# Reading a minibinder interface one replacement at a time

The starting design is a 68-residue minibinder whose first two helices lie against a largely helical surface of its target, a periplasmic heavy metal sensor from Acidobacteriaceae. Every structure here, and every gain, loss or tie, is a computational estimate rather than a measurement.

Target sequence: MTGNSTASGSSSGSGVQFGPPRRWWDDKSAMKTVGISSEQKKNMDAIFDANKPAILSSYQSFLKEQSKLSAISKNSQADKASLFAQIDAVNQARASLQKTVAQMYLEIRQVMSSQQIEKLEKLQ

Starting design: NSIEELLEFLDRLLSFARFVKSEDDDNEEIREVIVSSLEEYLEINDASEEERELAKEFIEYIDEFLKN

A model of the two together, with the target as the first chain:
């Protein structure tokens, strides 16, 4: 769980700038390597499904604020106060999305044993 | 330029679709979110006819991408 997986960043060339959250538990190779049981997979999918409405809502809010920022950046008459307020709105929406995804990641990790978490960290 | 910004927005939509797509369901809720967000972008940004045509092509792609 990190903010880097859901937000635009200043990471190095091989790092994440802004990217979607990752669904590592859908990767069959990762699941086999970590040793995730079919029952654990089912529980992880249920956790994702339970968090999905909040993730979708947070994502829509973020996209709307980005759309507004794009419009302001094209407006030669936009004043400084409006631009700065919209930048703030985008960043607040981005943080909310990051928190929503991070909460889901924390719930998914609680389904795993410490040994499985160690194996996952070696893959990452 | 406005086309480049639209392409960046479309890339965000696709990246999100990859994250939330489910192989075990029809993904209609996801499609609704993507399409409504794109339509909102076009309205807020007063999109040109060229941009609207590109958006139509993207929606066709997303429909195919979200099929299971």
């Amino acid at each position: 769980m990190t903010g880097n997986s859901t937000a635009s960043g200043s990471s190095s060339g091989s790092g994440v700038q802004f990217g979607p959250p990752r669904r590592w538990w859908d990767d069959k190779s990762a699941m086999k390597t970590v040793g995730i049981s079919s029952e654990q997979k089912k529980n992880m999918d249920a956790i994702f499904d339970a968090n999905k409405p909040a993730i979708l809502s947070s994502y829509q809010s973020f996209l709307k604020e980005q759309s507004k920022l794009s419009a302001i950046s094209k407006n030669s008459q936009a004043d400084k106060a409006s631009l700065f307020a919209q930048i703030d709105a985008v960043n607040q929406a981005r943080a909310s999305l990051q928190k929503t995804v991070a909460q889901m990641y924390l719930e998914i990790r609680q389904v795993m044993s410490s040994q499985q978490i160690e194996k996952l960290e070696k893959l990452q | 330029n406005s086309i480049e910004e639209l392409l960046e927005f479309l890339d965000r939509l696709l990246s999100f679709a990859r994250f939330v797509k489910s192989e075990d369901d029809d993904n209609e809720e996801i499609r609704e979110v993507i399409v409504s967000s794109l339509e909102e972008y076009l309205e807020i940004n007063d999109a040109s006819e060229e941009e609207r045509e590109l958006a139509k092509e993207f929606i066709e792609y997303i429909d195919e991408f979200l099929k299971n």

On binder helix 1, F9 and L13 rest on target L63, F16 covers target I55, L56 and Y59, and F19 meets the target's P21–R23 loop. Binder helix 2 follows the target from K52 to K74, with N45 hydrogen-bonding at the far end. Binder E5, D25 and E40 form salt bridges with target K74, K52 and K64, respectively.

Each variant is built on the running best, initially this design, and compared with it.

## S2A

Q: Would swapping the running best for the S2A variant improve our predicted hit?

A: No, it's a lateral change. Serine and alanine at this position near the start of binder helix 1 both only graze target K74, so the hydroxyl seems dispensable.

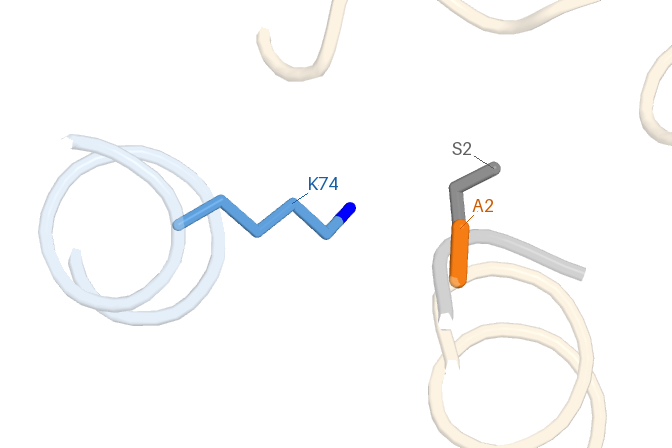
S2A beside target K74, with the old side chain gray, the new one orange and target residues blue. In every panel, a dashed line is a polar contact in that particular model; a bond that most other predictions lack is treated as absent in the text.

## E29L

Q: Is predicted binding preserved in the E29L variant?

A: No, it's reduced. Leucine on binder helix 2 touches target L56 as glutamate did, but binder D25 and I30 lose their contacts with target K52. Removing an acid near that lysine may be the cost.

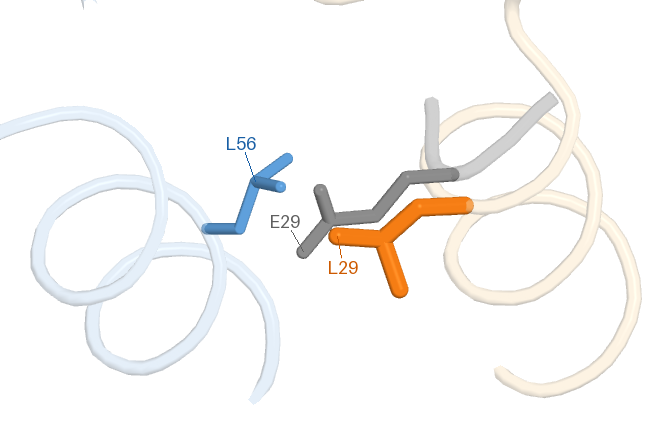
E29L beside target L56.

## N45D

Q: In which direction does N45D shift predicted affinity?

A: Sharply downward. Asparagine, on binder helix 2, hydrogen-bonds to target K74 and the backbone of target S67 and A71, and packs against S70 and A71. Aspartate keeps only a salt bridge to K74. A charge that cannot donate hydrogen bonds probably sits badly against backbone carbonyls.

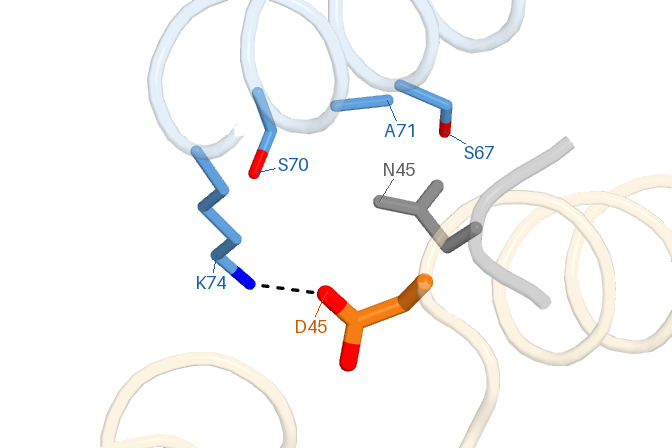
N45D with target S67, S70, A71 and K74.

## E29D

Q: Is E29D predicted to be beneficial, detrimental or neutral?

A: Neutral. The shorter acid still reaches target L56 and adds a salt bridge to target K52. Keeping the charge appears sufficient, though the new bridge brings no clear gain.

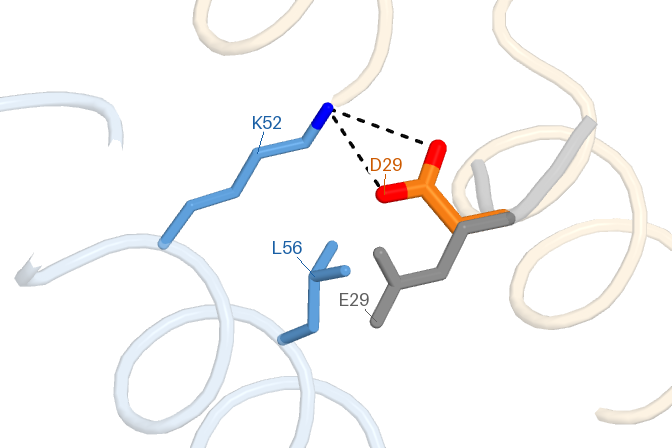
E29D with target K52 and L56.

## R12S

Q: Would adopting R12S improve our predicted hit?

A: No, the two are about level. This binder helix 1 position hydrogen-bonds to target Y59 through its backbone, which serine does equally well.

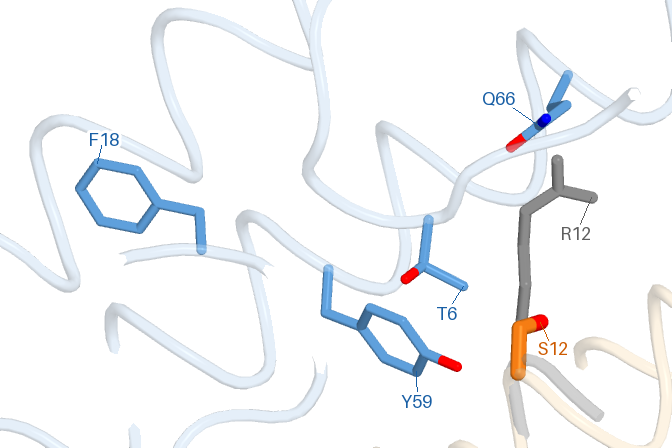
R12S with target T6, F18, Y59 and Q66.

## E29Y

Q: Does the E29Y variant preserve predicted binding?

A: No, it's greatly reduced. Tyrosine keeps the contact with target L56, but binder I30, S37 and N45 lose packing against target K52, L63 and S70, respectively. A bulky, uncharged ring may unsettle the whole of binder helix 2.

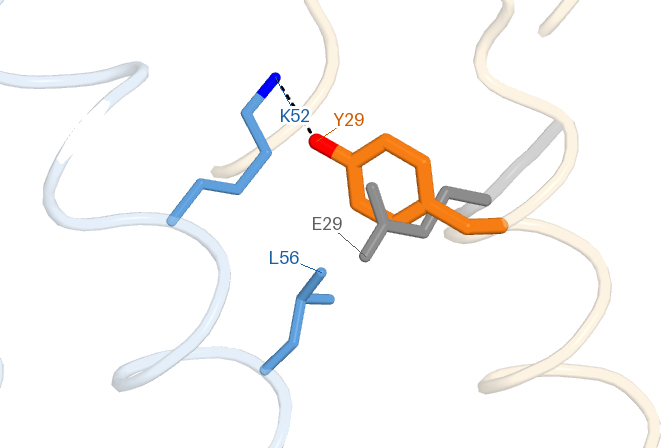
E29Y with target K52 and L56.

## K21D

Q: Which way does K21D move predicted affinity?

A: Steeply downward. The backbone of K21, in the loop between binder helices 1 and 2, hydrogen-bonds to target R23. With aspartate, no reliable binding arrangement emerges, so contacts cannot explain the drop. Repulsion from nearby target D49 is one possibility.

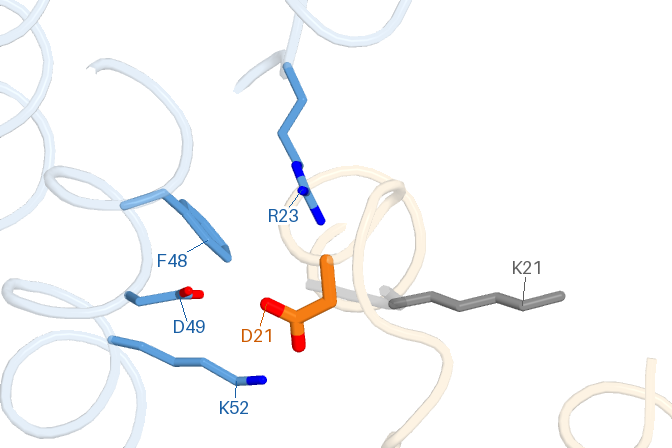
K21D laid onto the earlier design's pose, with target R23, F48, D49 and K52.

## E40I

Q: Which label fits the prediction for E40I: beneficial, detrimental or neutral?

A: Detrimental. Glutamate on binder helix 2 packs against target K64 and pairs with its charge. Isoleucine makes no lasting contact, and the bridge from binder D25 to target K52 also goes. Its shape, branched close to the backbone, may leave K64 out of reach.

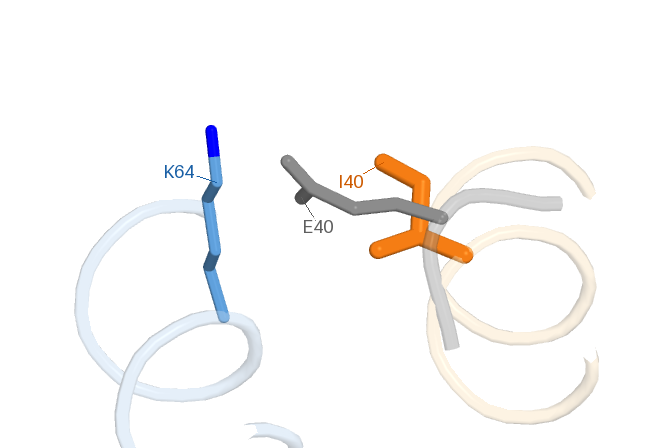
E40I beside target K64.

## E8S, F19M and E23P

Q: Would switching to the E8S, F19M and E23P variant improve our predicted hit?

A: Yes, an improvement, and it becomes the running best. On binder helix 1, position 8 stays off the target, while methionine at 19 trades phenylalanine's packing on target P21–R23 for lighter contacts that extend to target S8, I55 and V101.

In the binder loop, proline at 23 rests on target D26, where glutamate had no stable partner. Binder E29 also gains a bridge to target K52. Shedding acids or stiffening the loop may help, but no single replacement can be credited.

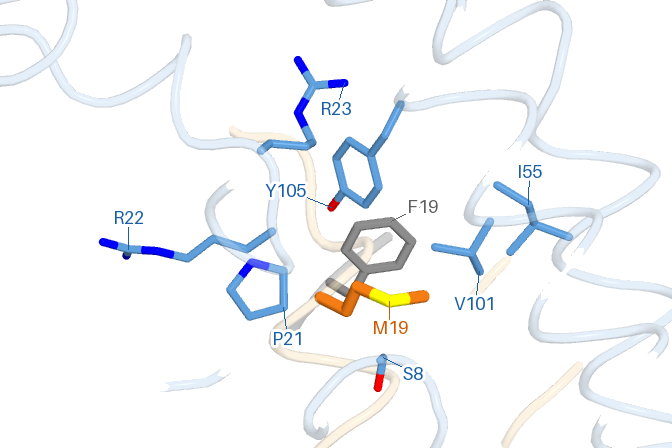
F19M with target S8, P21, R22, R23, I55, V101 and Y105.

## E5D and I30L

Q: Is predicted binding preserved with E5D and I30L together?

A: No, it falls a long way. Aspartate on binder helix 1 retains the bridge to target K74, and leucine on helix 2 brushes target L56 as isoleucine did. Elsewhere, binder E29 loses its bridge to target K52, and binder D25 approaches the like-charged target D49. These shifts may contribute, but neither replacement can be singled out.

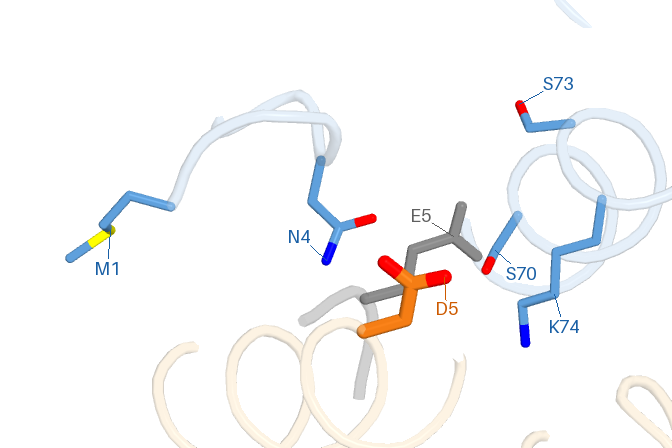
E5D with target M1, N4, S70, S73 and K74.

## S36G

Q: In which direction does S36G shift predicted affinity?

A: Neither; affinity is likely unchanged. Glycine removes a hydrogen bond from binder helix 2 to target Q60, while binder F16 regains packing on target I55. That bond appears expendable.

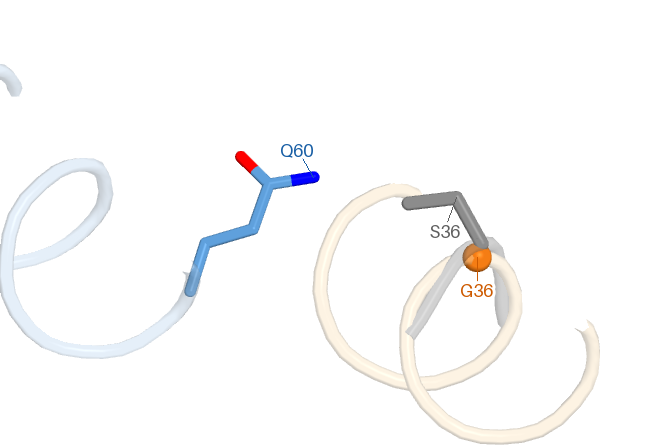
S36G beside target Q60.

## S22N

Q: Is S22N expected to be beneficial, detrimental or neutral?

A: Neutral. Both small polar residues in the binder loop lean on target R23. New hydrogen bonds from binder R12 to target Q66 and from binder M19's backbone to target R23 bring no evident advantage.

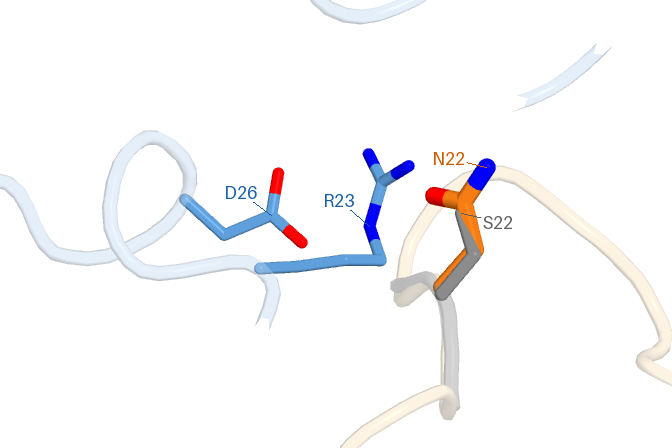
S22N with target R23 and D26.

## E29D and E40L

Q: Would taking E29D and E40L together improve our predicted hit?

A: No, it's a sideways move. Binder D29 keeps the bridge to target K52 and the contact with L56. Binder L40 gives up the bridge to target K64 but, unlike isoleucine earlier, still packs against it. Touching K64 may matter more than pairing with its charge, though leucine is not tested alone.

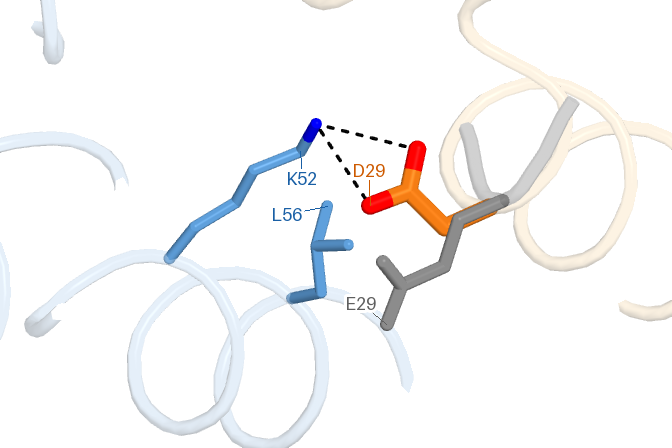
E29D with target K52 and L56.

## S37Q

Q: Does predicted binding hold up in the S37Q variant?

A: No, it's much reduced. Glutamine on binder helix 2 contacts target L63 as serine did, but neighbouring contacts rearrange. Binder V33 leaves target L56, binder E29 loses its bridge to target K52, and binder helix 1 shifts around target Y59. The longer side chain probably crowds a snug site.

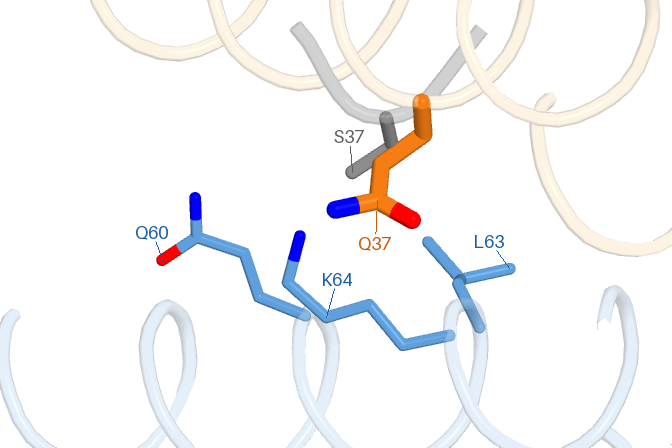
S37Q with target Q60, L63 and K64.

## F16V

Q: Which way does F16V shift predicted affinity?

A: Neither way, to any clear degree. Valine on binder helix 1 keeps phenylalanine's contact with target Y59 but not L56. New packing by binder R12 on target F62 and binder M19 on target V101 may compensate.

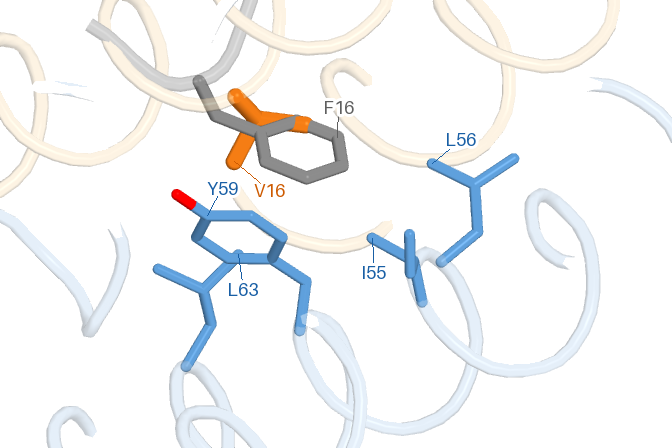
F16V with target I55, L56, Y59 and L63.

## N45L

Q: Is the predicted effect of N45L beneficial, detrimental or neutral?

A: Beneficial, and this variant becomes the running best. Leucine gives up asparagine's hydrogen bonds and nestles against target S67, S70, A71 and K74. Together with the aspartate result, this suggests that the patch rewards uncharged packing and does not require hydrogen bonds.

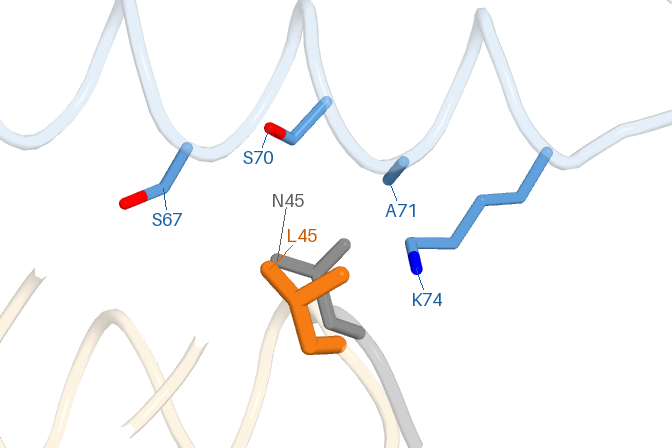
N45L with target S67, S70, A71 and K74.

## L13N and S22D

Q: Would swapping the running best for the L13N and S22D variant improve our predicted hit?

A: Yes, an improvement, so both replacements are kept. On binder helix 1, leucine only skims target L63, whereas asparagine hydrogen-bonds to target Y59. In the binder loop, aspartate turns serine's faint contact with target R23 into packing and a salt bridge, despite lying near target D26 and D49. Binder R12 also settles on target F62 and L63. Either new polar pairing could explain the gain.

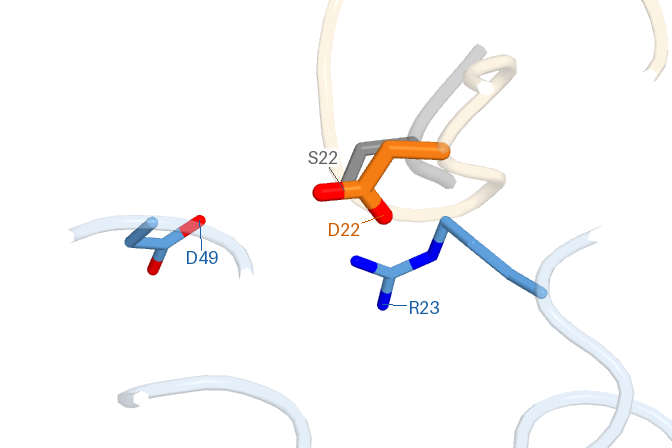
S22D with target R23 and D49.

## The overall best

The best design carries E8S, L13N, F19M, S22D, E23P and N45L. It is predicted to bind far better than the start, with a confidently modelled interface.

Final design: NSIEELLSFLDRNLSFARMVKDPDDDNEEIREVIVSSLEEYLEILDASEEERELAKEFIEYIDEFLKN

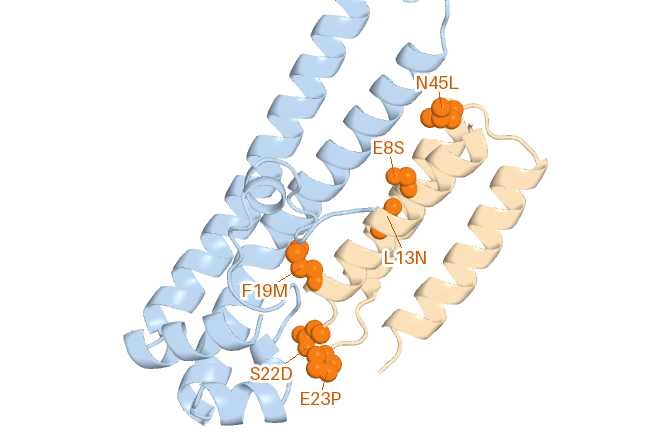
The whole final complex, with the target pale blue, the binder pale orange and side chains that differ from the start as orange spheres.

## What this target wants from a binder

The predictions favor covering target I55, L56, Y59, F62 and L63, here with binder F9, R12, F16, V33 and S37. Binder position 37 seems to need a small side chain, while 16 accepts a smaller hydrophobic one. Leucine is favored at binder 45, against target S67, S70, A71 and K74.

Around this core, the predictions favor an acid at binder 29 near target K52, and a side chain at 40 that reaches target K64. Binder E5 and D25 retain their bridges to target K74 and K52. Binder N13 facing target Y59 and D22 facing target R23 are supported only as a pair, and binder S8, M19 and P23 only as a group.

The binder replacements to avoid, on these predictions, are aspartate at 21 or 45, leucine or tyrosine at 29, glutamine at 37, isoleucine at 40, and E5D combined with I30L.